Researcher: An asparagine sits where a glycine-rich loop runs into a helix on our target, a phosphotransferase system EIIB component type 2/3 domain-containing protein from Chloroflexota.

The target sequence is MGKLIVVACGAGINTSTIAEDSIRERMAKEGFTDVEVKRILMADIEGYLTRTDLVMIVSMMKIFRTFDVPVIQGMPFLIGSQTEKDVLLDKIVDVVKKV

The starting minibinder is SDEDLIYYLFYLLDLIAFQLPDSEKRAAFRALLRAFRAVIRRLRREVRADPGDAEARKMYGAFRRGYRVALATYRRFLASQ

Computed backbone of the complex, before any changes:
Amino acid sequence: MGKLIVVACGAGINTSTIAEDSIRERMAKEGFTDVEVKRILMADIEGYLTRTDLVMIVSMMKIFRTFDVPVIQGMPFLIGSQTEKDVLLDKIVDVVKKV
Amino acid sequence: SDEDLIYYLFYLLDLIAFQLPDSEKRAAFRALLRAFRAVIRRLRREVRADPGDAEARKMYGAFRRGYRVALATYRRFLASQ
Repeated sequence: MGKLIVVACGAGINTSTIAEDSIRERMAKEGFTDVEVKRILMADIEGYLTRTDLVMIVSMMKIFRTFDVPVIQGMPFLIGSQTEKDVLLDKIVDVVKKV
Repeated sequence: SDEDLIYYLFYLLDLIAFQLPDSEKRAAFRALLRAFRAVIRRLRREVRADPGDAEARKMYGAFRRGYRVALATYRRFLASQ
């Protein structure tokens, strides 16, 4: 029960932690208590694609494939303006609301 | 492209921070920071040559913010030694 957002990175979890924290903060602000945010390596993504609770992927890597769930580029969480971060967070909220 | 380059530099940052042996990290962090600075110098020149180039300004800001993230990561490593 619940909704899973995965934050995927290429070699380690330093950059995905920043994105994870931003997303968790926004989910709490929205009152979404059924959302789990999980940091993963992109290499491990296949094990998550079969999960029925997976609602979206936030990638810290450049994406060259499509998935059955929404995928967004998470780099603005690290290097974007506050406006760019807010746009991403708004998109994530919209996805969570629609599932 | 500069967008591809910043993704690659962040991939290297994570590789250095989480997979490289500690004995190799100082040199690798310093090399990564030099790479950021070199790109920033080029972008600064491009912005100065054409202040109306919105793409160059965007990338200049992005690399400067990326440099700060990389530097903070390096400093955390140094503090842990």

Modeller: Every structure and binding effect we discuss is computed rather than measured. The starting design has no reliable placement on the target, so its contacts are unknown. Each variant is compared with the parent, the best design so far.

Researcher: What happens with tryptophan in place of Leu15, in the binder's first helix, and tyrosine in place of Arg65, in its third?

Modeller: The pair is predicted to weaken binding. Both bring in large aromatic rings, but the placement remains uncertain, so contacts cannot explain the loss.

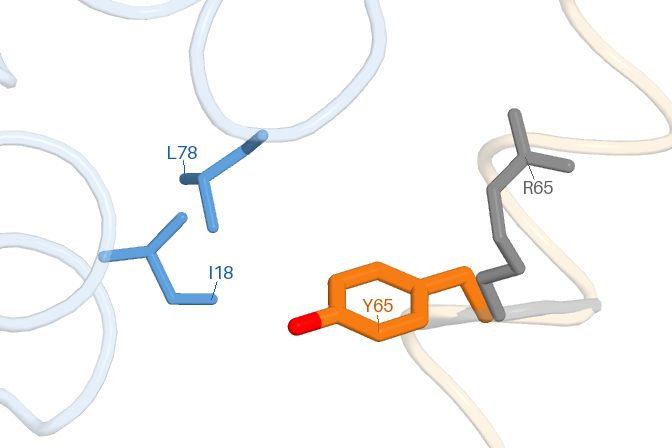
Tyrosine in place of Arg65 near target Ile18 and Leu78, with the old binder laid onto the new pose, the old side chain gray, the new one orange and target residues blue. These views use one predicted model apiece and draw its polar contacts as dashes; the text follows the consensus of the predictions, so the two can differ.

Researcher: And leucine in place of Val69 with serine in place of Thr73, both in the third helix?

Modeller: Predicted binding is about the same. These conservative swaps leave the binder without a settled position.

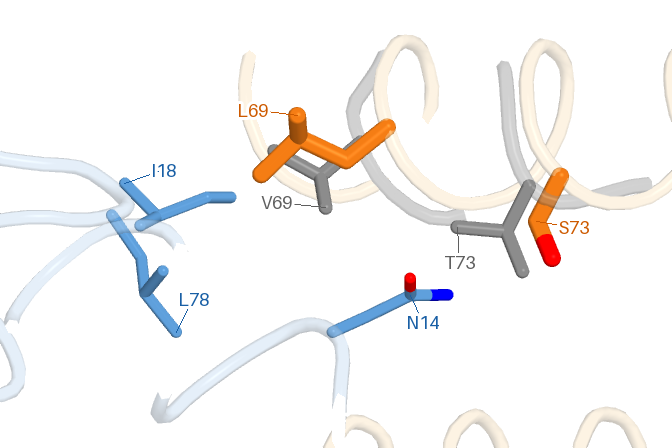
Leucine in place of Val69 and serine in place of Thr73, with target Asn14, Ile18 and Leu78.

Researcher: How about phenylalanine in place of Tyr11, in the first helix?

Modeller: The calculation is essentially indifferent. Only a hydroxyl goes, and there is still no dependable interface on which to judge it.

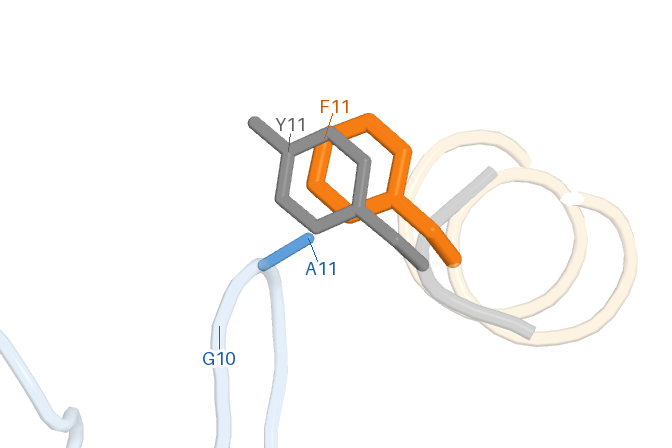
Phenylalanine in place of Tyr11, with target Gly10 and Ala11.

Researcher: What about glycine in place of Ala62 and serine in place of Arg65?

Modeller: Trimming these third-helix side chains leaves predicted binding much as it was, and the placement unresolved.

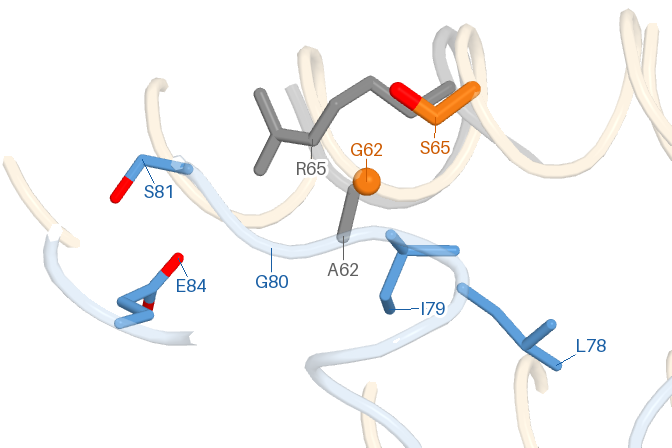
Glycine in place of Ala62 and serine in place of Arg65, with target Leu78, Ile79, Gly80, Ser81 and Glu84.

Researcher: Take threonine in place of Asp14, in the first helix.

Modeller: That variant is predicted to bind more weakly. It loses a negative charge, though without a trustworthy complex the cause is unclear.

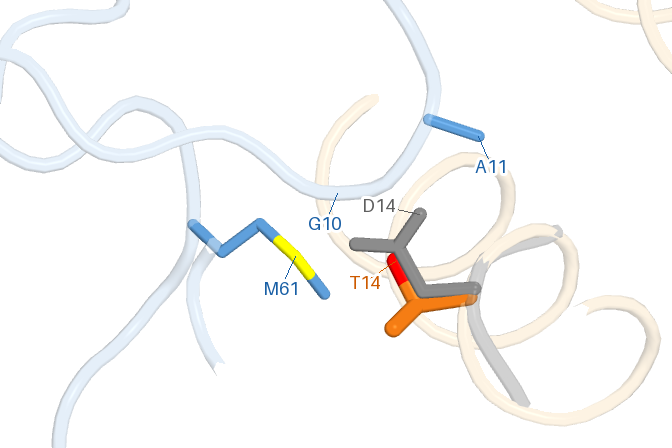
Threonine in place of Asp14 near target Gly10, Ala11 and Met61, with the old binder laid onto the new pose.

Researcher: And asparagine in place of Phe10, in the first helix, with leucine in place of Ala62?

Modeller: The calculation disfavors them. One position turns polar and the other grows, but no clear contacts emerge to implicate either.

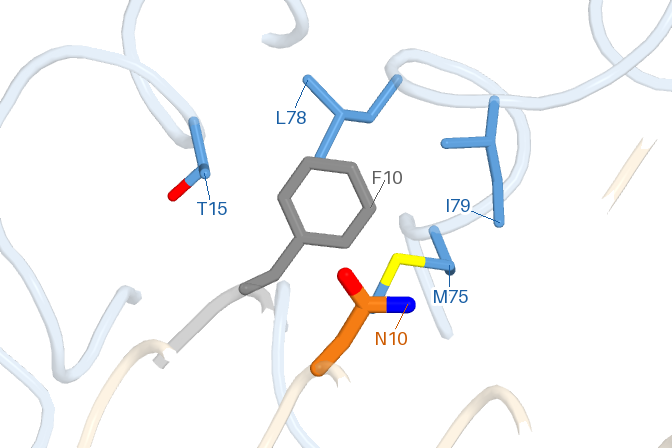
Asparagine in place of Phe10, with target Thr15, Met75, Leu78 and Ile79.

Researcher: What does tyrosine in place of Leu15 do?

Modeller: It makes little difference to predicted binding. Where the binder sits is still in doubt.

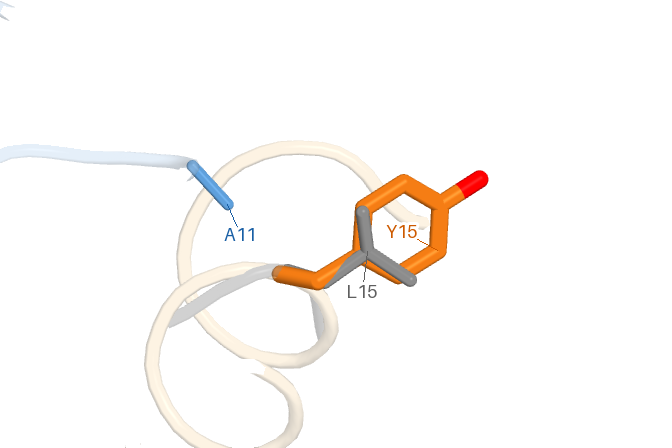
Tyrosine in place of Leu15, with target Ala11.

Researcher: How about isoleucine in place of Phe10?

Modeller: This swap is predicted to strengthen binding, and it becomes the parent. The binder now takes a well-defined position, with Ile10 against target Thr15, Met75 and Leu78. A compact, branched hydrocarbon probably fits this largely nonpolar patch better than a broad ring.

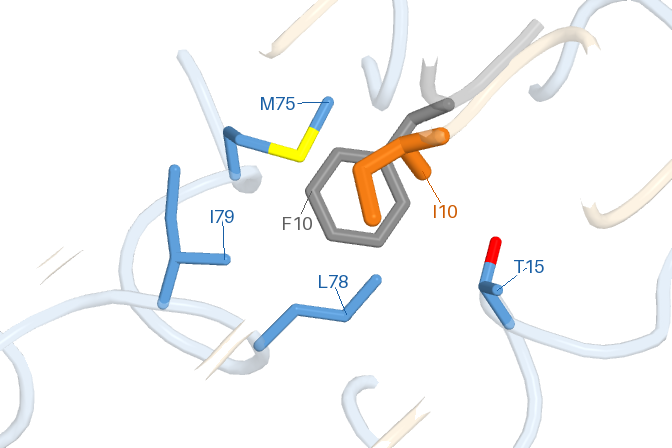
Isoleucine in place of Phe10, with target Thr15, Met75, Leu78 and Ile79.

Researcher: On that parent, what about asparagine in place of Leu15 and glycine in place of Arg65?

Modeller: Leu15 rests on target Ala11, while Arg65 lies against target Ile79 and Gly80 and hydrogen-bonds to their backbone. With both replaced, predicted binding is weaker and the placement becomes uncertain again. Lost packing, lost hydrogen bonds or glycine's tendency to loosen a helix could each contribute.

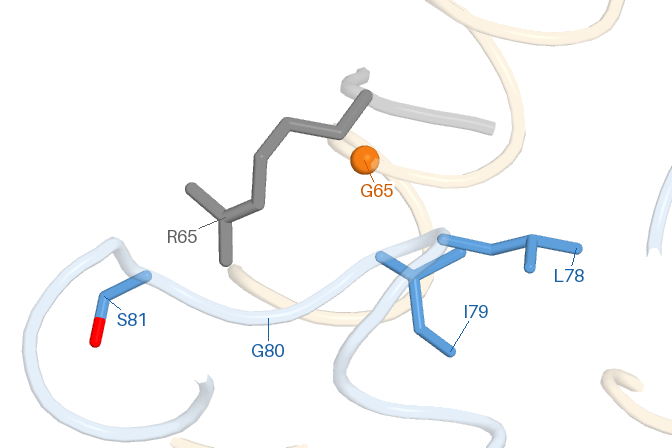
Glycine in place of Arg65, with target Leu78, Ile79, Gly80 and Ser81.

Researcher: And phenylalanine in place of Tyr11 with arginine in place of Leu13?

Modeller: Tyr11 covers target Gly10 and Ala11, and Leu13, on the same helix, grazes target Thr15. The variant is predicted to bind much more weakly, and no reliable placement survives. A long, charged arginine may be hard to accommodate here. Phenylalanine made no difference earlier, but that parent had no defined interface, so it cannot be cleared.

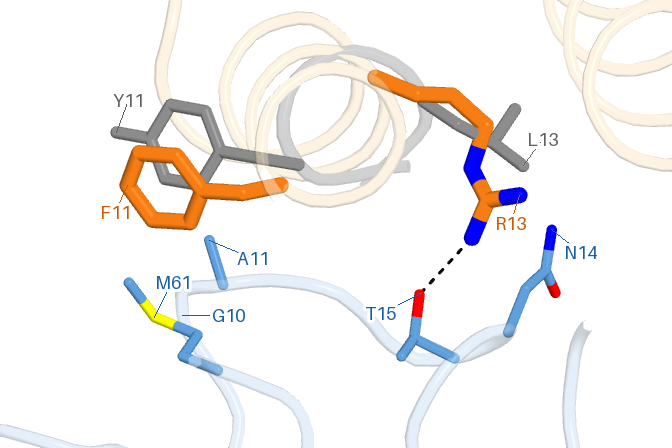
Phenylalanine in place of Tyr11 and arginine in place of Leu13, with target Gly10, Ala11, Asn14, Thr15 and Met61.

Researcher: What about threonine in place of Arg65, alone?

Modeller: The arginine reaches the backbone of target Ile79 and Gly80. Replacing it is predicted to diminish binding, and the binder loses its defined position. Threonine is probably too short to supply those hydrogen bonds. Serine may have cost nothing earlier because that parent had no settled interface to lose.

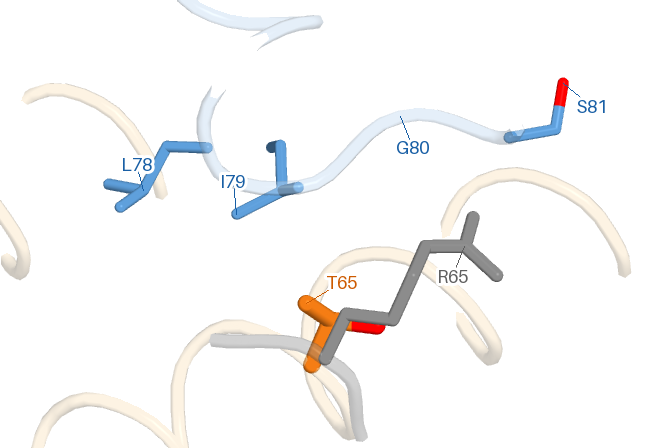
Threonine in place of Arg65, with target Leu78, Ile79, Gly80 and Ser81.

Researcher: Consider aspartate in place of Phe18, in the first helix, and valine in place of Ala35, in the second.

Modeller: Phe18 leans on target Gly12, and Ala35 has no lasting target contact. The pair is strongly favored by the calculation and is carried forward. Asp18 touches target Gly12 and Asn14 and hydrogen-bonds to the backbone of Ile13 and Asn14, while binder Leu13 settles onto target Thr15. Backbone NH groups near the start of a helix often welcome a carboxylate. Val35 stays off the target, so the aspartate is the likelier cause, although neither swap appears alone.

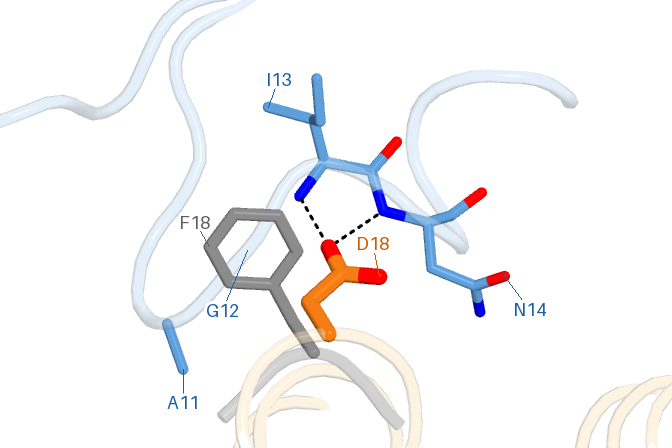
Aspartate in place of Phe18, with target Ala11, Gly12, Ile13 and Asn14.

Researcher: What about glutamate in place of Tyr11 and lysine in place of Ala62?

Modeller: Tyr11 lies over target Gly10 and Ala11, and Ala62 meets target Ile79. Predicted binding is weaker with these swaps. Glu11 keeps Ala11 but loses Gly10, and Lys62 still touches Ile79. Neither new charge finds a salt bridge, so both may be poorly suited to these nonpolar contacts.

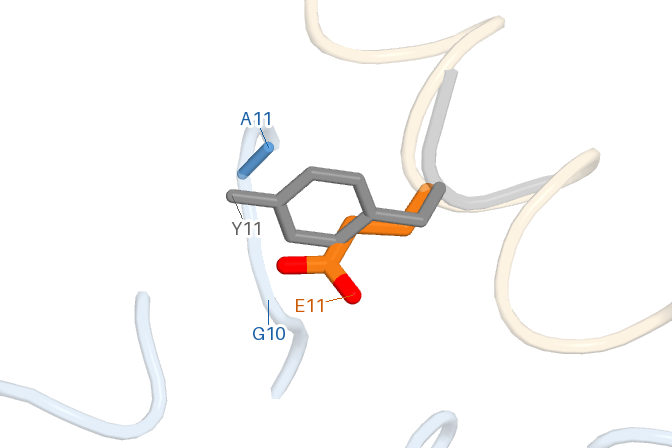
Glutamate in place of Tyr11, with target Gly10 and Ala11.

Researcher: And phenylalanine in place of Leu15 with histidine in place of Ala17?

Modeller: These first-helix residues touch target Ala11 and Asn14, respectively. Together the swaps are predicted to boost binding, giving a new parent. His17 stays against target Asn14, Phe15 only brushes Ala11, and binder Asp18 loses its hydrogen bond to the Asn14 backbone. Histidine may offer the asparagine a broader polar surface, but the contacts do not really explain the gain.

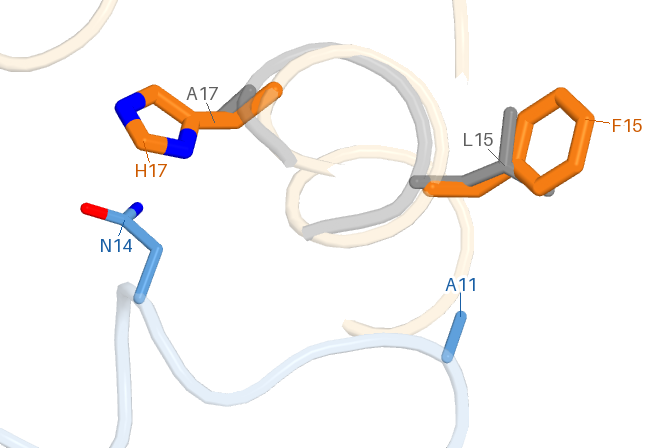
Phenylalanine in place of Leu15 and histidine in place of Ala17, with target Ala11 and Asn14.

Researcher: How does serine in place of Asp14 fare?

Modeller: Binder Asp14 nestles against target Ala11, Gly12 and Thr15, hydrogen-bonding to both the backbone and side chain of Thr15. The swap is predicted to weaken binding sharply. Ser14 keeps only the side-chain bond. Binder Tyr11 picks up target Met61 and Asp18 regains its bond to target Asn14, without making up the loss. A short hydroxyl apparently cannot replace a carboxylate engaging both parts of Thr15.

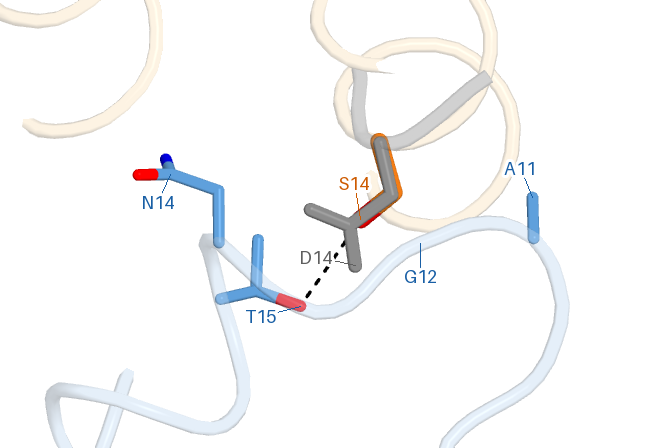
Serine in place of Asp14, with target Ala11, Gly12, Asn14 and Thr15.

Researcher: What about isoleucine in place of Tyr7 and leucine in place of Ile10?

Modeller: Tyr7, in the first helix, spans target Met61, Lys62, Gln73 and Met75 and hydrogen-bonds to Gln73. Ile10 touches Met75 in this parent. The calculation strongly disfavors the pair. Both new residues reach only Met75. Binder Asp14 and Asp18 gain hydrogen bonds to target Asn14, but Asp14 loses target Ala11 and Leu13 loses target Thr15. Giving up the tyrosine's reach is a plausible part of the cost.

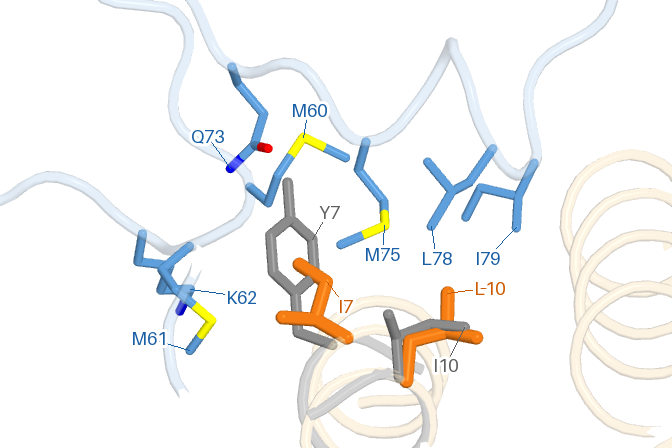
Isoleucine in place of Tyr7 and leucine in place of Ile10, with target Met60, Met61, Lys62, Gln73, Met75, Leu78 and Ile79.

Researcher: And isoleucine in place of Tyr7 by itself?

Modeller: Starting from the same tyrosine contacts, this variant is predicted to bind more weakly, though less severely than the pair. Ile7 touches target Met61 and Met75 but misses Lys62 and Gln73. Binder Ile10 gains target Thr15 and Lys58 forms a salt bridge with target Glu84, while Asp14 again loses target Ala11. The tyrosine's ring and hydroxyl probably both help. The comparison also suggests that Leu10 adds its own penalty, so branching may matter there.

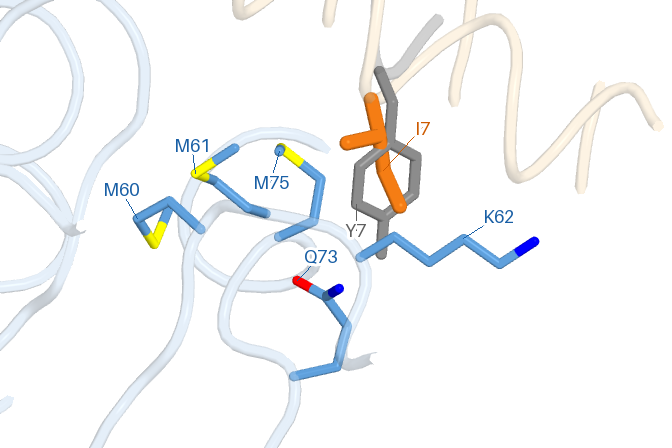
Isoleucine in place of Tyr7, with target Met60, Met61, Lys62, Gln73 and Met75.

Researcher: Take asparagine in place of Asp14 with leucine in place of Ala62.

Modeller: Asp14 holds target Ala11, Gly12 and Thr15, and Ala62 sits against target Ile79. Predicted binding is far weaker. The new asparagine keeps only Thr15, without the backbone bond. Leu62 still meets Ile79, and binder Ile10 and Val69 gain target Leu78, but Arg65 loses target Gly80 and Leu13 loses Thr15. The neutral amide may be a poorer partner for the backbone, and the bulkier leucine may displace the third helix. Their effects cannot be separated.

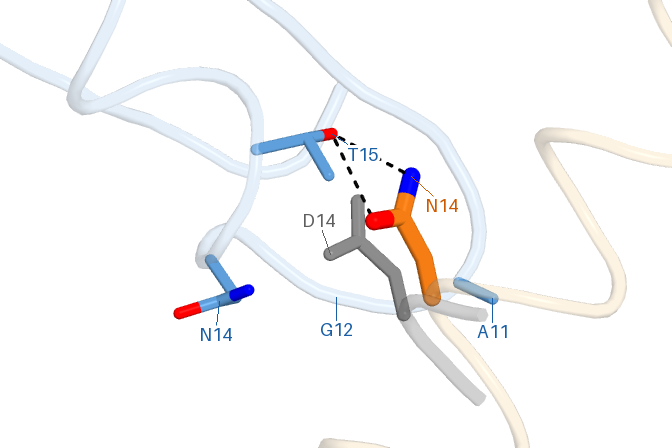
Asparagine in place of Asp14, with target Ala11, Gly12, Asn14 and Thr15.

Researcher: How about isoleucine in place of Tyr11 and tyrosine in place of Arg76?

Modeller: Tyr11 rests on target Gly10 and Ala11, while Arg76, in the third helix, just skims target Asn14. These swaps are predicted to diminish binding greatly. Ile11 hardly reaches Ala11, and Tyr76 makes no lasting contact. Binder Ile10 gains target Thr15, but Asp14 loses target Ala11. A flat ring probably covers this loop better than a branched chain, although losing the arginine may also count.

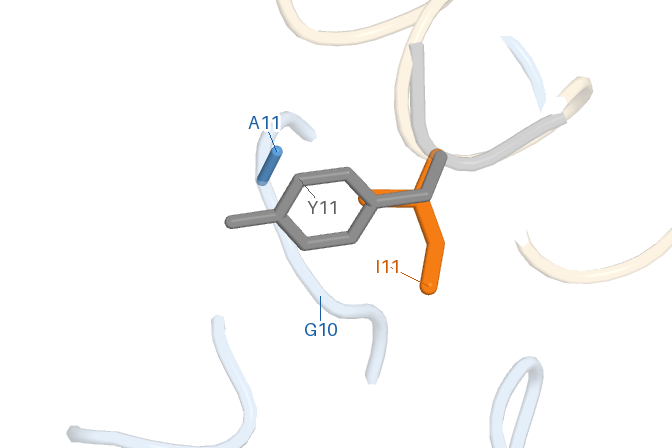
Isoleucine in place of Tyr11, with target Gly10 and Ala11.

Researcher: Which design is best overall?

Modeller: It is the parent carrying Ile10, Phe15, His17, Asp18 and Val35. It is predicted to bind far more tightly than the starting design, with a confidently modelled interface.

Its sequence is SDEDLIYYLIYLLDFIHDQLPDSEKRAAFRALLRVFRAVIRRLRREVRADPGDAEARKMYGAFRRGYRVALATYRRFLASQ

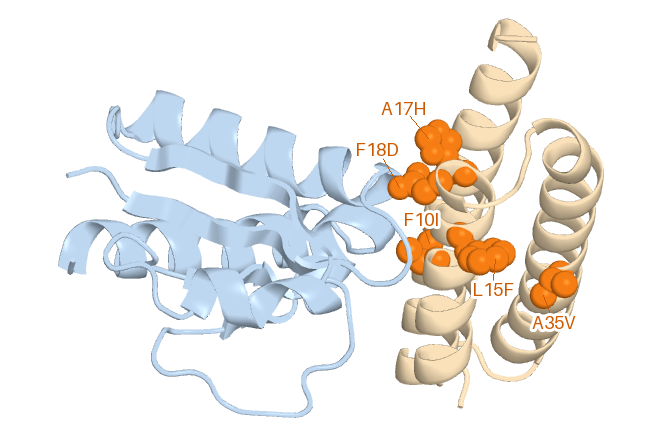
The whole final complex, with the target pale blue, the binder pale orange and side chains that differ from the start as orange spheres.

Researcher: So what does this target want from a binder?

Modeller: The predictions favor carboxylates where the target's glycine-rich loop enters its helix. Binder Asp14 hydrogen-bonds to target Thr15 and Asp18 to the backbone of target Ile13, with Gln19 bonding to the backbone of target Ala11 and His17 resting on target Asn14. Around these, they favor Tyr7 reaching target Gln73 and the nearby methionines, a compact Ile10 on target Met75, and the ring of Tyr11 over target Gly10 and Ala11. On the third helix, they favor a long hydrogen-bond donor, Arg65, at the backbone of target Ile79 and Gly80, beside a small Ala62.

The modelled interface also includes binder Ile6, Leu13 and Val69 against target Ile79, Thr15 and Ile18, respectively, and a salt bridge from binder Asp4 to target Lys62.

The predictions argue against neutral replacements for binder Asp14, shortening Arg65, isoleucine in place of Tyr7, and phenylalanine in place of Ile10. More tentatively, because the evidence comes from paired swaps, they suggest avoiding leucine or asparagine at binder position 10, loss of the ring at 11, arginine at 13 and bulky side chains at 62.